Student: The target is the tRNA-binding protein YgjH.

Target sequence: METVAYADFARLEMRVGKIVEVKRHENADKLYIVQVDVGQKTLQTVTSLVPYYSEEELMGKTVVVLCNLQKAKMRGETSECMLLCAETDDGSESVLLTPERMMPAGVRVV

Starting minibinder: GREREREREERRERLERILEEIRELIERYLRRNGGGSINAFHFYFQPYRRIRSAVDEDNDEAFDSAVEDFLDITDEDFPELRELLRGVLEQ

Predicted starting complex, target first:
């Protein structure tokens, strides 16, 4: 098992986020474009959660966000962050991580 | 029998080569498009892992489904990968 130095982990900015907008991608059936409030700002992510969640289930959901990713274009849309999921190897289930108890957007995950 | 076992092994070897080609294409695309980003890397390797799992389980239905889903999310500016994925579905 490869180990990681604390200094490498400490460079990741993970926060509790709240989904404030969900749209289907116009040209990719399996993608959502999601706006996530992470406290002091809102970040956009492109994520393949259509097979697993409805828009109604996602709206307002509290999630765990990796916030300090370099921007990337995904299917023509900018993605700035990543929503953390637990996912089976075969992809039959992908489940968003969330705090077990209520936590406001912006709280640091450590 | 032995002939079925040999045919299964040959199919598995072919699928392994396809998976390696997919991995190489993704890595090349990410380098061209500023994509050392974990965000972009994760985006394309998630569907790769699904195909990998279907091959490991010898599950043709899961394989076809995973390839179709991968094709759906593959950028139009990534024609090499799109062409490879379409060719796989035609087999």
């Amino acid at each position: 098992m490869e180990t990681v130095a604390y200094a490498d982990f400490a460079r990741l900015e993970m926060r509790v986020g709240k989904i404030v907008e969900v749209k289907r991608h116009e040209n990719a059936d399996k993608l959502y474009i999601v706006q996530v409030d992470v406290g002091q700002k809102t970040l956009q992510t492109v994520t393949s959660l259509v097979p697993y969640y409805s828009e109604e289930e996602l709206m307002g959901k509290t999630v765990v966000v990796l916030c300090n990713l370099q921007k990337a274009k995904m299917r023509g849309e900018t993605s700035e962050c990543m929503l953390l999921c637990a996912e089976t190897d075969d992809g039959s289930e992908s489940v968003l991580l969330t705090p077990e108890r209520m936590m406001p957007a912006g709280v640091r995950v450590v | 029998g032995r002939e079925r076992e040999r045919e299964r092994e040959e199919r598995r070897e072919r699928l392994e080569r396809i998976l390696e080609e997919i991995r190489e294409l993704i890595e090349r695309y990410l380098r061209r498009n500023g994509g050392g980003s974990i965000n972009a890397f994760h985006f394309y390797f998630q569907p790769y892992r699904r195909i990998r799992s279907a091959v490991d389980e010898d599950n043709d239905e899961a394989f076809d489904s995973a390839v179709e889903d991968f094709l759906d999310i593959t950028d139009e500016d990534f024609p090499e990968l799109r062409e490879l994925l379409r060719g796989v579905l035609e087999q």

Tutor: All structures and outcomes here come from computation rather than experiment.

Student: Binder Asn39 touches target Leu69 and Met74 and hydrogen-bonds to Ser79 and Cys81, while binder Gln46 hydrogen-bonds to target Glu87. How does predicted affinity change with threonine in place of Asn39 and glutamate in place of Gln46?

Tutor: Predicted affinity falls sharply, so the starting design stays. No reliable bound arrangement emerges. Glutamate may repel target Glu87, but the mutations' effects cannot be separated.

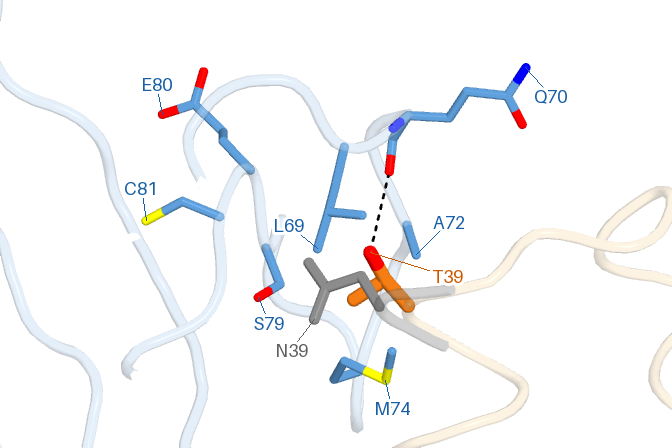
Threonine (orange) in place of binder Asn39 (gray), with target residues including Leu69, Met74 and Ser79 in blue. In every panel, a dashed line is a polar contact in that particular model; a bond that most other predictions lack is treated as absent in the text.

Student: Binder Arg50 rests against target Gly91. Does histidine in its place impair binding?

Tutor: No, it improves predicted binding, and this becomes the running best. His50 touches target Asp90 and Gly91 and hydrogen-bonds to Glu87. The compact ring probably fits this acidic patch better.

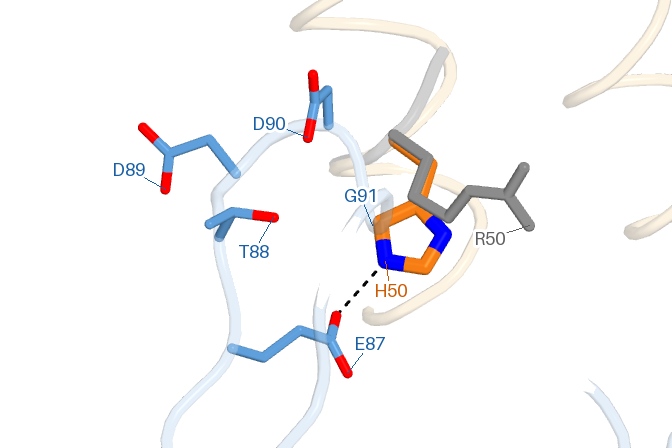
Histidine in place of binder Arg50, with target Glu87, Asp90 and Gly91.

Student: With arginine in place of Gln46, which hydrogen-bonds to target Glu87, does the design bind more or less avidly?

Tutor: More avidly, the predictions suggest, so Arg46 is carried forward. It forms a salt bridge with target Glu87, and pairing opposite charges likely explains the gain.

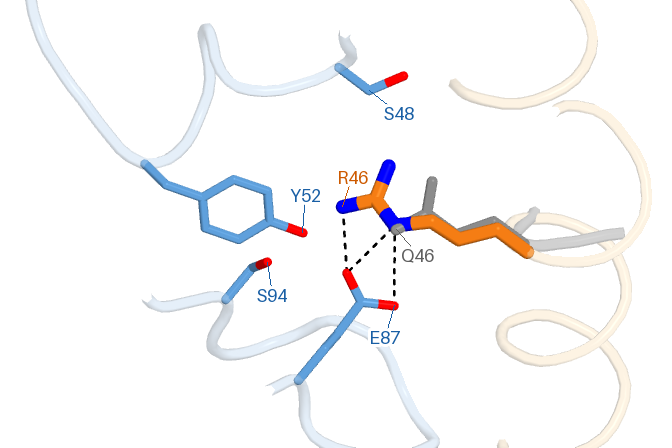
Arginine in place of binder Gln46, with target Ser48, Tyr52 and Glu87.

Student: Binder Ser65 has no lasting target contact. Briefly: arginine in its place, and binding?

Tutor: Essentially no predicted effect, so serine stays. Arginine finds no steady partner either, so its charge probably adds little.

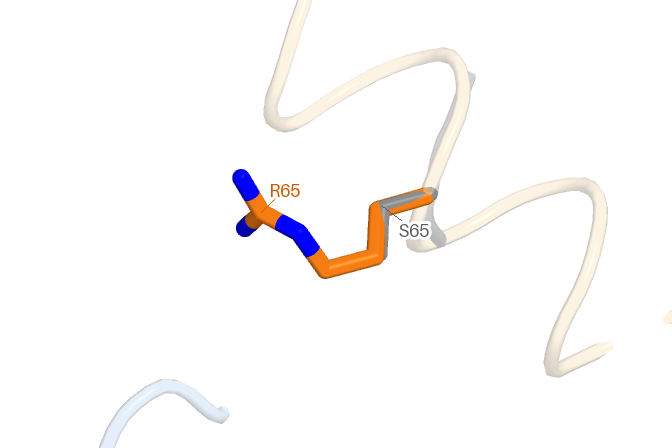
Arginine in place of binder Ser65, with no target residue close enough to show.

Student: Binder Asp72 lies against target Ala28, Asp29 and Lys30, hydrogen-bonding to the backbone of the latter two, while its own backbone bonds to target Arg75. Should I worry about glycine in its place?

Tutor: Yes, binding is predicted to worsen greatly, and Asp72 stays. Glycine only grazes those residues. Losing the side chain probably removes an anchor on this target loop, and glycine may also loosen the binder's third helix.

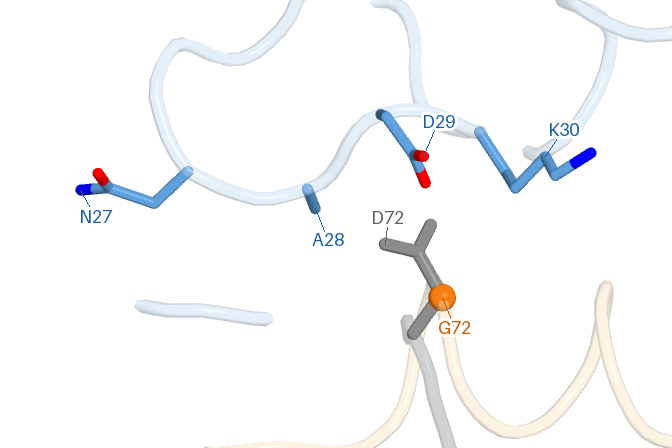
Glycine in place of binder Asp72, with target Ala28, Asp29 and Lys30.

Student: Binder Ala40 just brushes target Ala72 and Met74. Describe the change in predicted affinity with phenylalanine in its place.

Tutor: Predicted affinity falls, so alanine remains. The ring meets target Ala72, and binder Arg46 gains a hydrogen bond to target Ser48. These added contacts do not explain the decline.

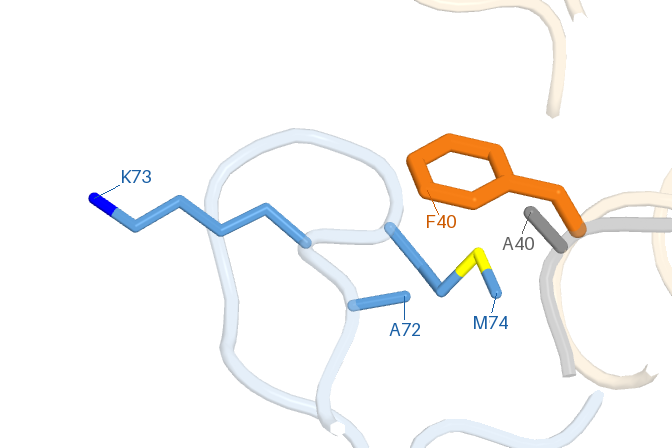
Phenylalanine in place of binder Ala40, with target Ala72, Lys73 and Met74.

Student: Binder Arg46 and His50 both engage target Glu87, and His50 also touches target Asp90 and Gly91. Do asparagine in place of Arg46 and leucine in place of His50 impair binding?

Tutor: Yes, predicted binding is severely impaired, and neither is kept. Asn46 offers target Glu87 a hydrogen bond but no salt bridge, Leu50 hardly reaches the target, and binder Ser53 loses its contacts. Binder Arg49 gains hydrogen bonds to the target backbone, apparently without making up for the weakened hold on the acidic patch.

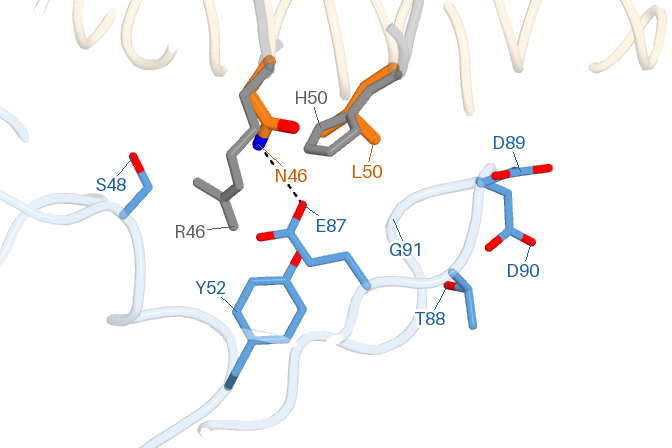
Asparagine in place of binder Arg46 and leucine in place of His50, with target Glu87, Asp90 and Gly91.

Student: Binder Asn39 now touches target Leu69, Ala72 and Met74 and bonds to the Ser79 backbone. Binder Ser53 touches target Asp89 and Asp90, bonding to the latter's backbone. With leucine in place of Asn39 and alanine in place of Ser53, is binding more or less avid?

Tutor: More avid, as modelled, and both join the running best. Leu39 nestles among target Leu69, Met74, Ser79, Glu80, Cys81 and Met82, while Ala53 still touches both aspartates. Hydrophobic packing may outweigh the lost hydrogen bonds, though neither mutation can take sole credit.

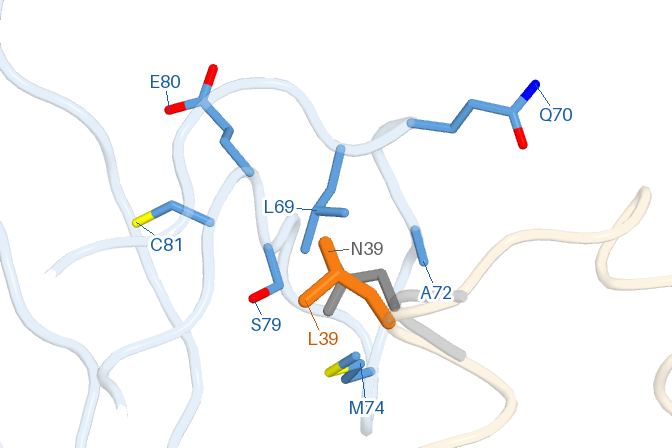
Leucine in place of binder Asn39, with target Leu69, Met74 and Cys81.

Student: Briefly: tryptophan in place of Leu39, in that pocket around target Leu69 and Met74, and binding?

Tutor: It greatly impairs predicted binding, so leucine stays. Tryptophan hydrogen-bonds to the target Gln70 backbone but loses Met74, Glu80 and Cys81, and binder Phe43 parts from target Leu31. The ring is probably too bulky to seat properly.

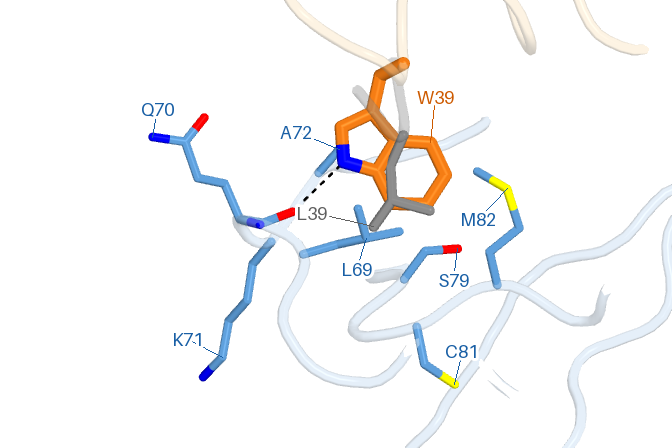
Tryptophan in place of binder Leu39, with target Leu69, Gln70 and Met82.

Student: Binder Leu39 fills that pocket, and His50 bonds to target Glu87. I'm worried that glutamate in place of Leu39 and asparagine in place of His50 might wreck binding. Should I be?

Tutor: Yes, predicted binding is far worse, and both are dropped. There is no trustworthy complex to inspect. Burying a charge among nonpolar side chains is likely costly, and losing histidine may contribute.

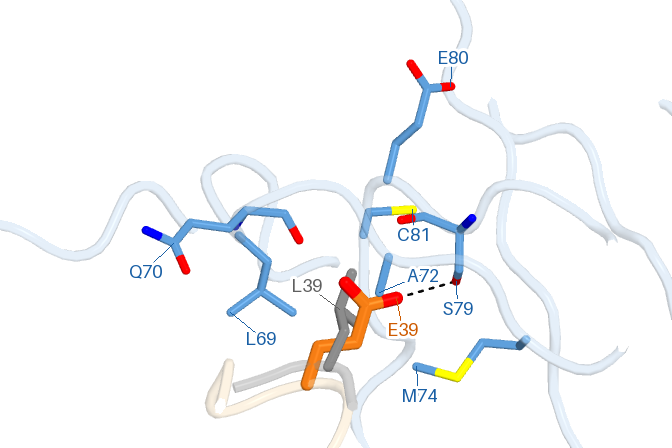
Glutamate in place of binder Leu39, with target Leu69, Met74 and Glu80.

Student: Binder Phe43 contacts target Leu31 and Met74, and binder Glu57 sits near the like-charged target Asp90. What happens to predicted affinity with arginine in place of Phe43 and valine in place of Glu57?

Tutor: Predicted affinity falls steeply, so the running best stands. Arg43 touches target Met74 and bonds to the Lys73 backbone but loses Leu31. Binder Leu39 also slips off target Met74, and Val57 has no steady partner. Disrupted hydrophobic packing probably outweighs any relief of repulsion.

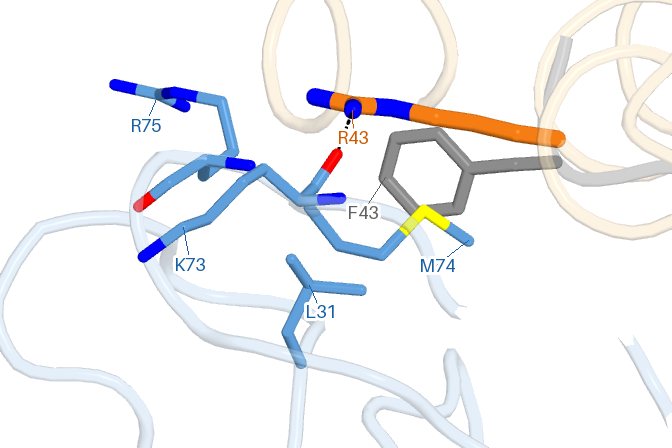
Arginine in place of binder Phe43, with target Leu31, Lys73 and Met74.

Student: Binder Ile38 touches target Leu69, while binder Asp64 makes no stable contact. Do proline in place of Ile38 and leucine in place of Asp64 impair binding?

Tutor: No, predicted binding is left intact, though neither is adopted. Pro38 still meets target Leu69, and Leu64 remains unengaged. Proline may be tolerated because this position begins the second helix.

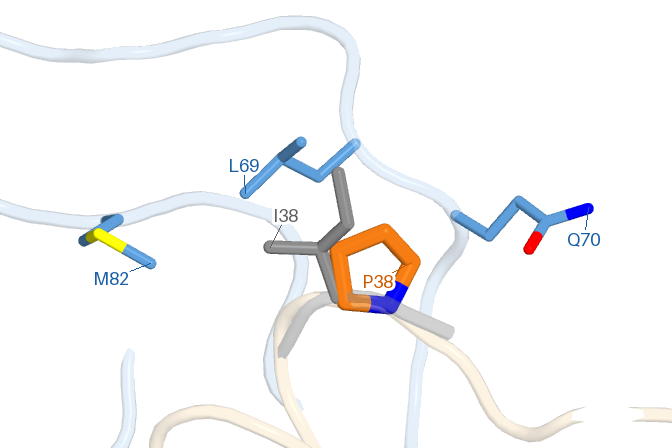
Proline in place of binder Ile38, with target Leu69, Gln70 and Met82.

Student: Binder Glu76, in a loop, forms a salt bridge with target Arg75. With aspartate in its place, is binding more or less avid?

Tutor: Apparently neither; predicted binding looks unchanged, and Glu76 stays. Aspartate keeps the salt bridge, suggesting that either length serves.

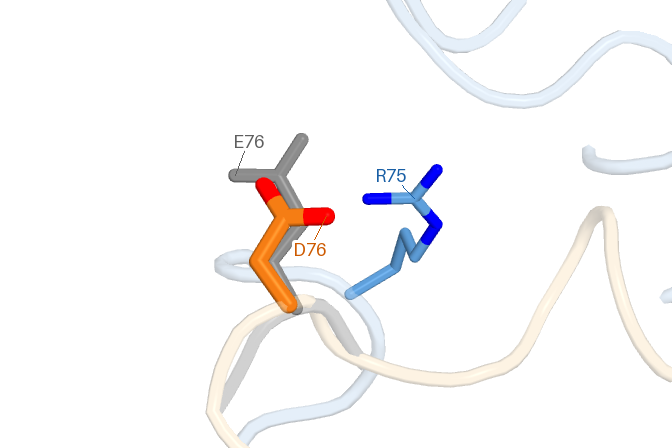
Aspartate in place of binder Glu76, with target Arg75.

Student: Binder Leu39 occupies the pocket, and binder Arg82 lies near the like-charged target Arg75. Briefly: methionine in place of Leu39, serine in place of Arg82, and binding?

Tutor: The pair impairs predicted binding and is dropped. Met39 keeps the pocket contacts and adds target Lys71 and Ala72, while Ser82 has no steady partner. However, binder Ser37 loses its hydrogen bond to target Gln70, and binder Asp75 and Glu76 lose their links to target Arg75. Those losses may explain the decline.

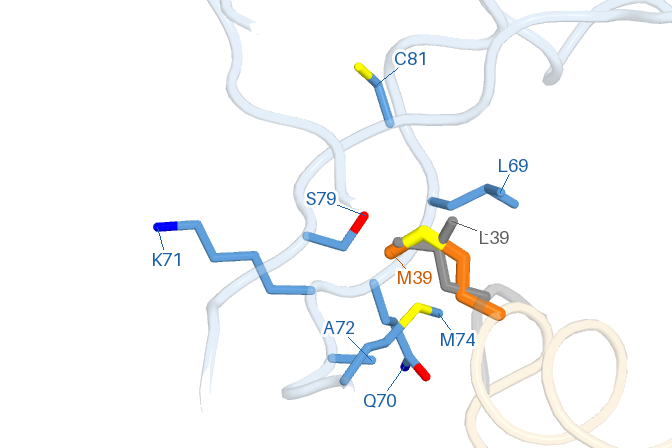
Methionine in place of binder Leu39, with target Leu69, Lys71 and Met74.

Student: Binder Ile73 leans on target Leu31. Should I worry about tyrosine in its place?

Tutor: Yes, binding is predicted to worsen, so isoleucine remains. Tyrosine keeps target Leu31 and hydrogen-bonds to Ser48, but binder Asp75 and Glu76 lose their bonds to target Arg75. The larger ring may displace the adjoining binder loop.

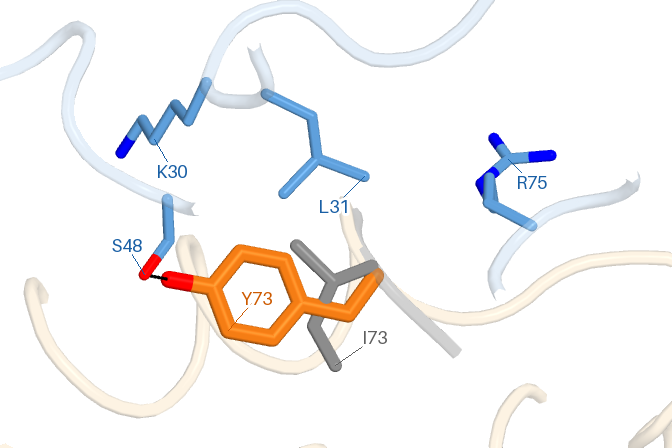
Tyrosine in place of binder Ile73, with target Leu31, Ser48 and Arg75.

Student: Binder Ile38 touches target Leu69, and binder Arg46 pairs with target Glu87. Describe the effect of valine in place of Ile38 and isoleucine in place of Arg46.

Tutor: Predicted affinity falls, and neither is kept. Val38 preserves its contact, whereas Ile46 scarcely reaches target Glu87. The missing salt bridge is the likelier cause, although this design does not isolate it.

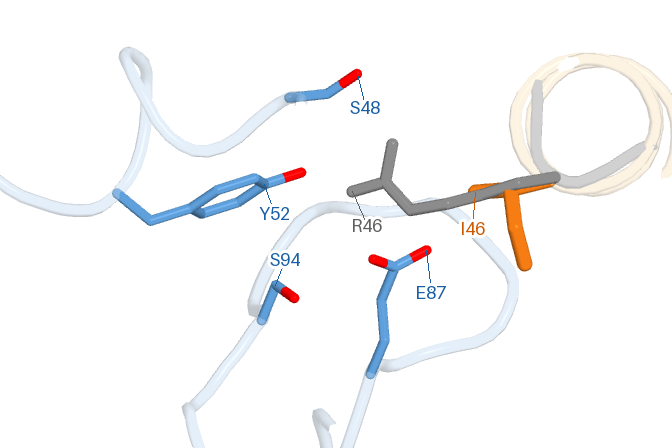
Isoleucine in place of binder Arg46, with target Tyr52 and Glu87.

Student: Do phenylalanine in place of Leu39, in the pocket, and glutamine in place of Arg46, the partner of target Glu87, impair binding?

Tutor: Yes, predicted binding is badly impaired, and the running best stands. Phe39 retains only target Leu69, and Gln46 trades the salt bridge for a hydrogen bond. Binder Ser37 and Glu76 also lose their bonds. Glutamine is already the less favored option at 46, and a poorly fitting ring probably adds to the cost.

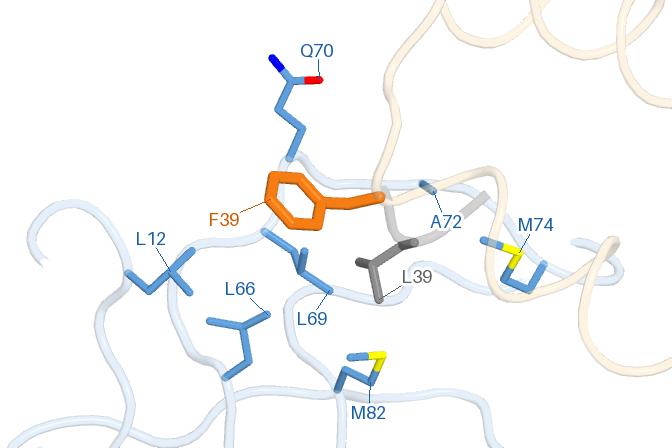
Phenylalanine in place of binder Leu39, with target Leu69, Met74 and Met82.

Student: Binder Asp75 hydrogen-bonds to the backbone of target Arg75. With proline in place of Asp75, is binding more or less avid?

Tutor: Neither, it seems; predicted binding is about the same, and aspartate stays. Proline only skims target Arg75, suggesting that this loop hydrogen bond is dispensable.

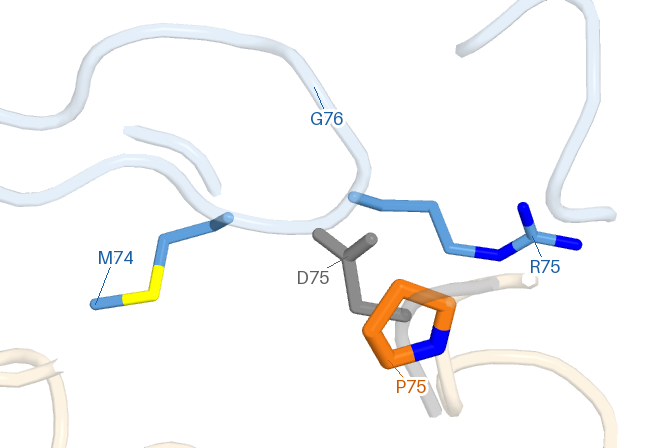
Proline in place of binder Asp75, with target Met74, Arg75 and Gly76.

Student: Briefly: methionine in place of Leu39 in the pocket, histidine in place of Asp75 beside target Arg75, and binding?

Tutor: Together they greatly impair predicted binding, so neither is adopted. Met39 keeps the pocket contacts and adds target Lys71, while His75 touches target Arg75 without the hydrogen bond. Both methionine designs lose the bond from binder Ser37 to target Gln70, which may implicate methionine, but the contacts do not explain so large a drop.

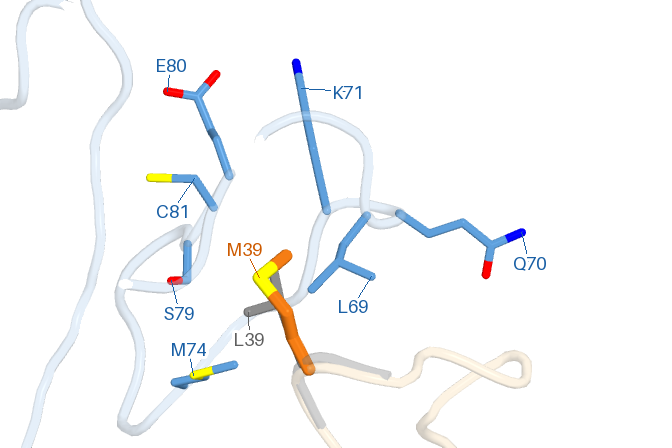
Methionine in place of binder Leu39, with target Gln70, Lys71 and Met74.

Student: Which design is best overall?

Tutor: The one with leucine in place of Asn39, arginine in place of Gln46, histidine in place of Arg50 and alanine in place of Ser53. Its predicted binding is far better than the starting design's, and its interface is modelled with confidence.

Final sequence: GREREREREERRERLERILEEIRELIERYLRRNGGGSILAFHFYFRPYRHIRAAVDEDNDEAFDSAVEDFLDITDEDFPELRELLRGVLEQ

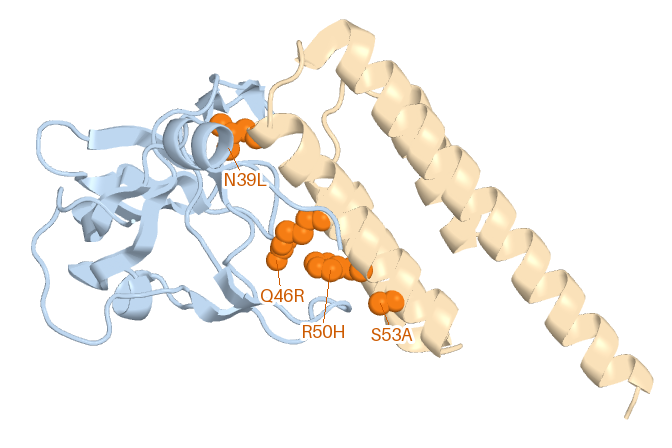
The final complex, with the target pale blue, the binder pale orange and the side chains that differ from the start as orange spheres.

Student: What does this target want from a binder?

Tutor: The predictions favor a second helix that is hydrophobic near its start. Binder Leu39 fits the pocket around target Leu69, Met74 and Met82, and binder Phe43 spans target Leu31 and Met74. Farther along, they favor positively charged Arg46 and hydrogen-bonding His50 facing target Glu87, with a small alanine sufficing at 53. On the third helix, they favor Asp72 holding the backbone of target Asp29 and Lys30, and Ile73 against target Leu31.

They argue against glycine at binder position 72 and the larger rings tried at 40 and 73. Designs with aromatics, glutamate, threonine or methionine at 39, arginine at 43, or a neutral residue at 46 also fare worse, though mostly as paired mutations. Positions 38, 64, 65 and 76 tolerate some change, as does 75 with proline. Extra contacts alone are no guarantee, since several designs gain them while predicted binding declines.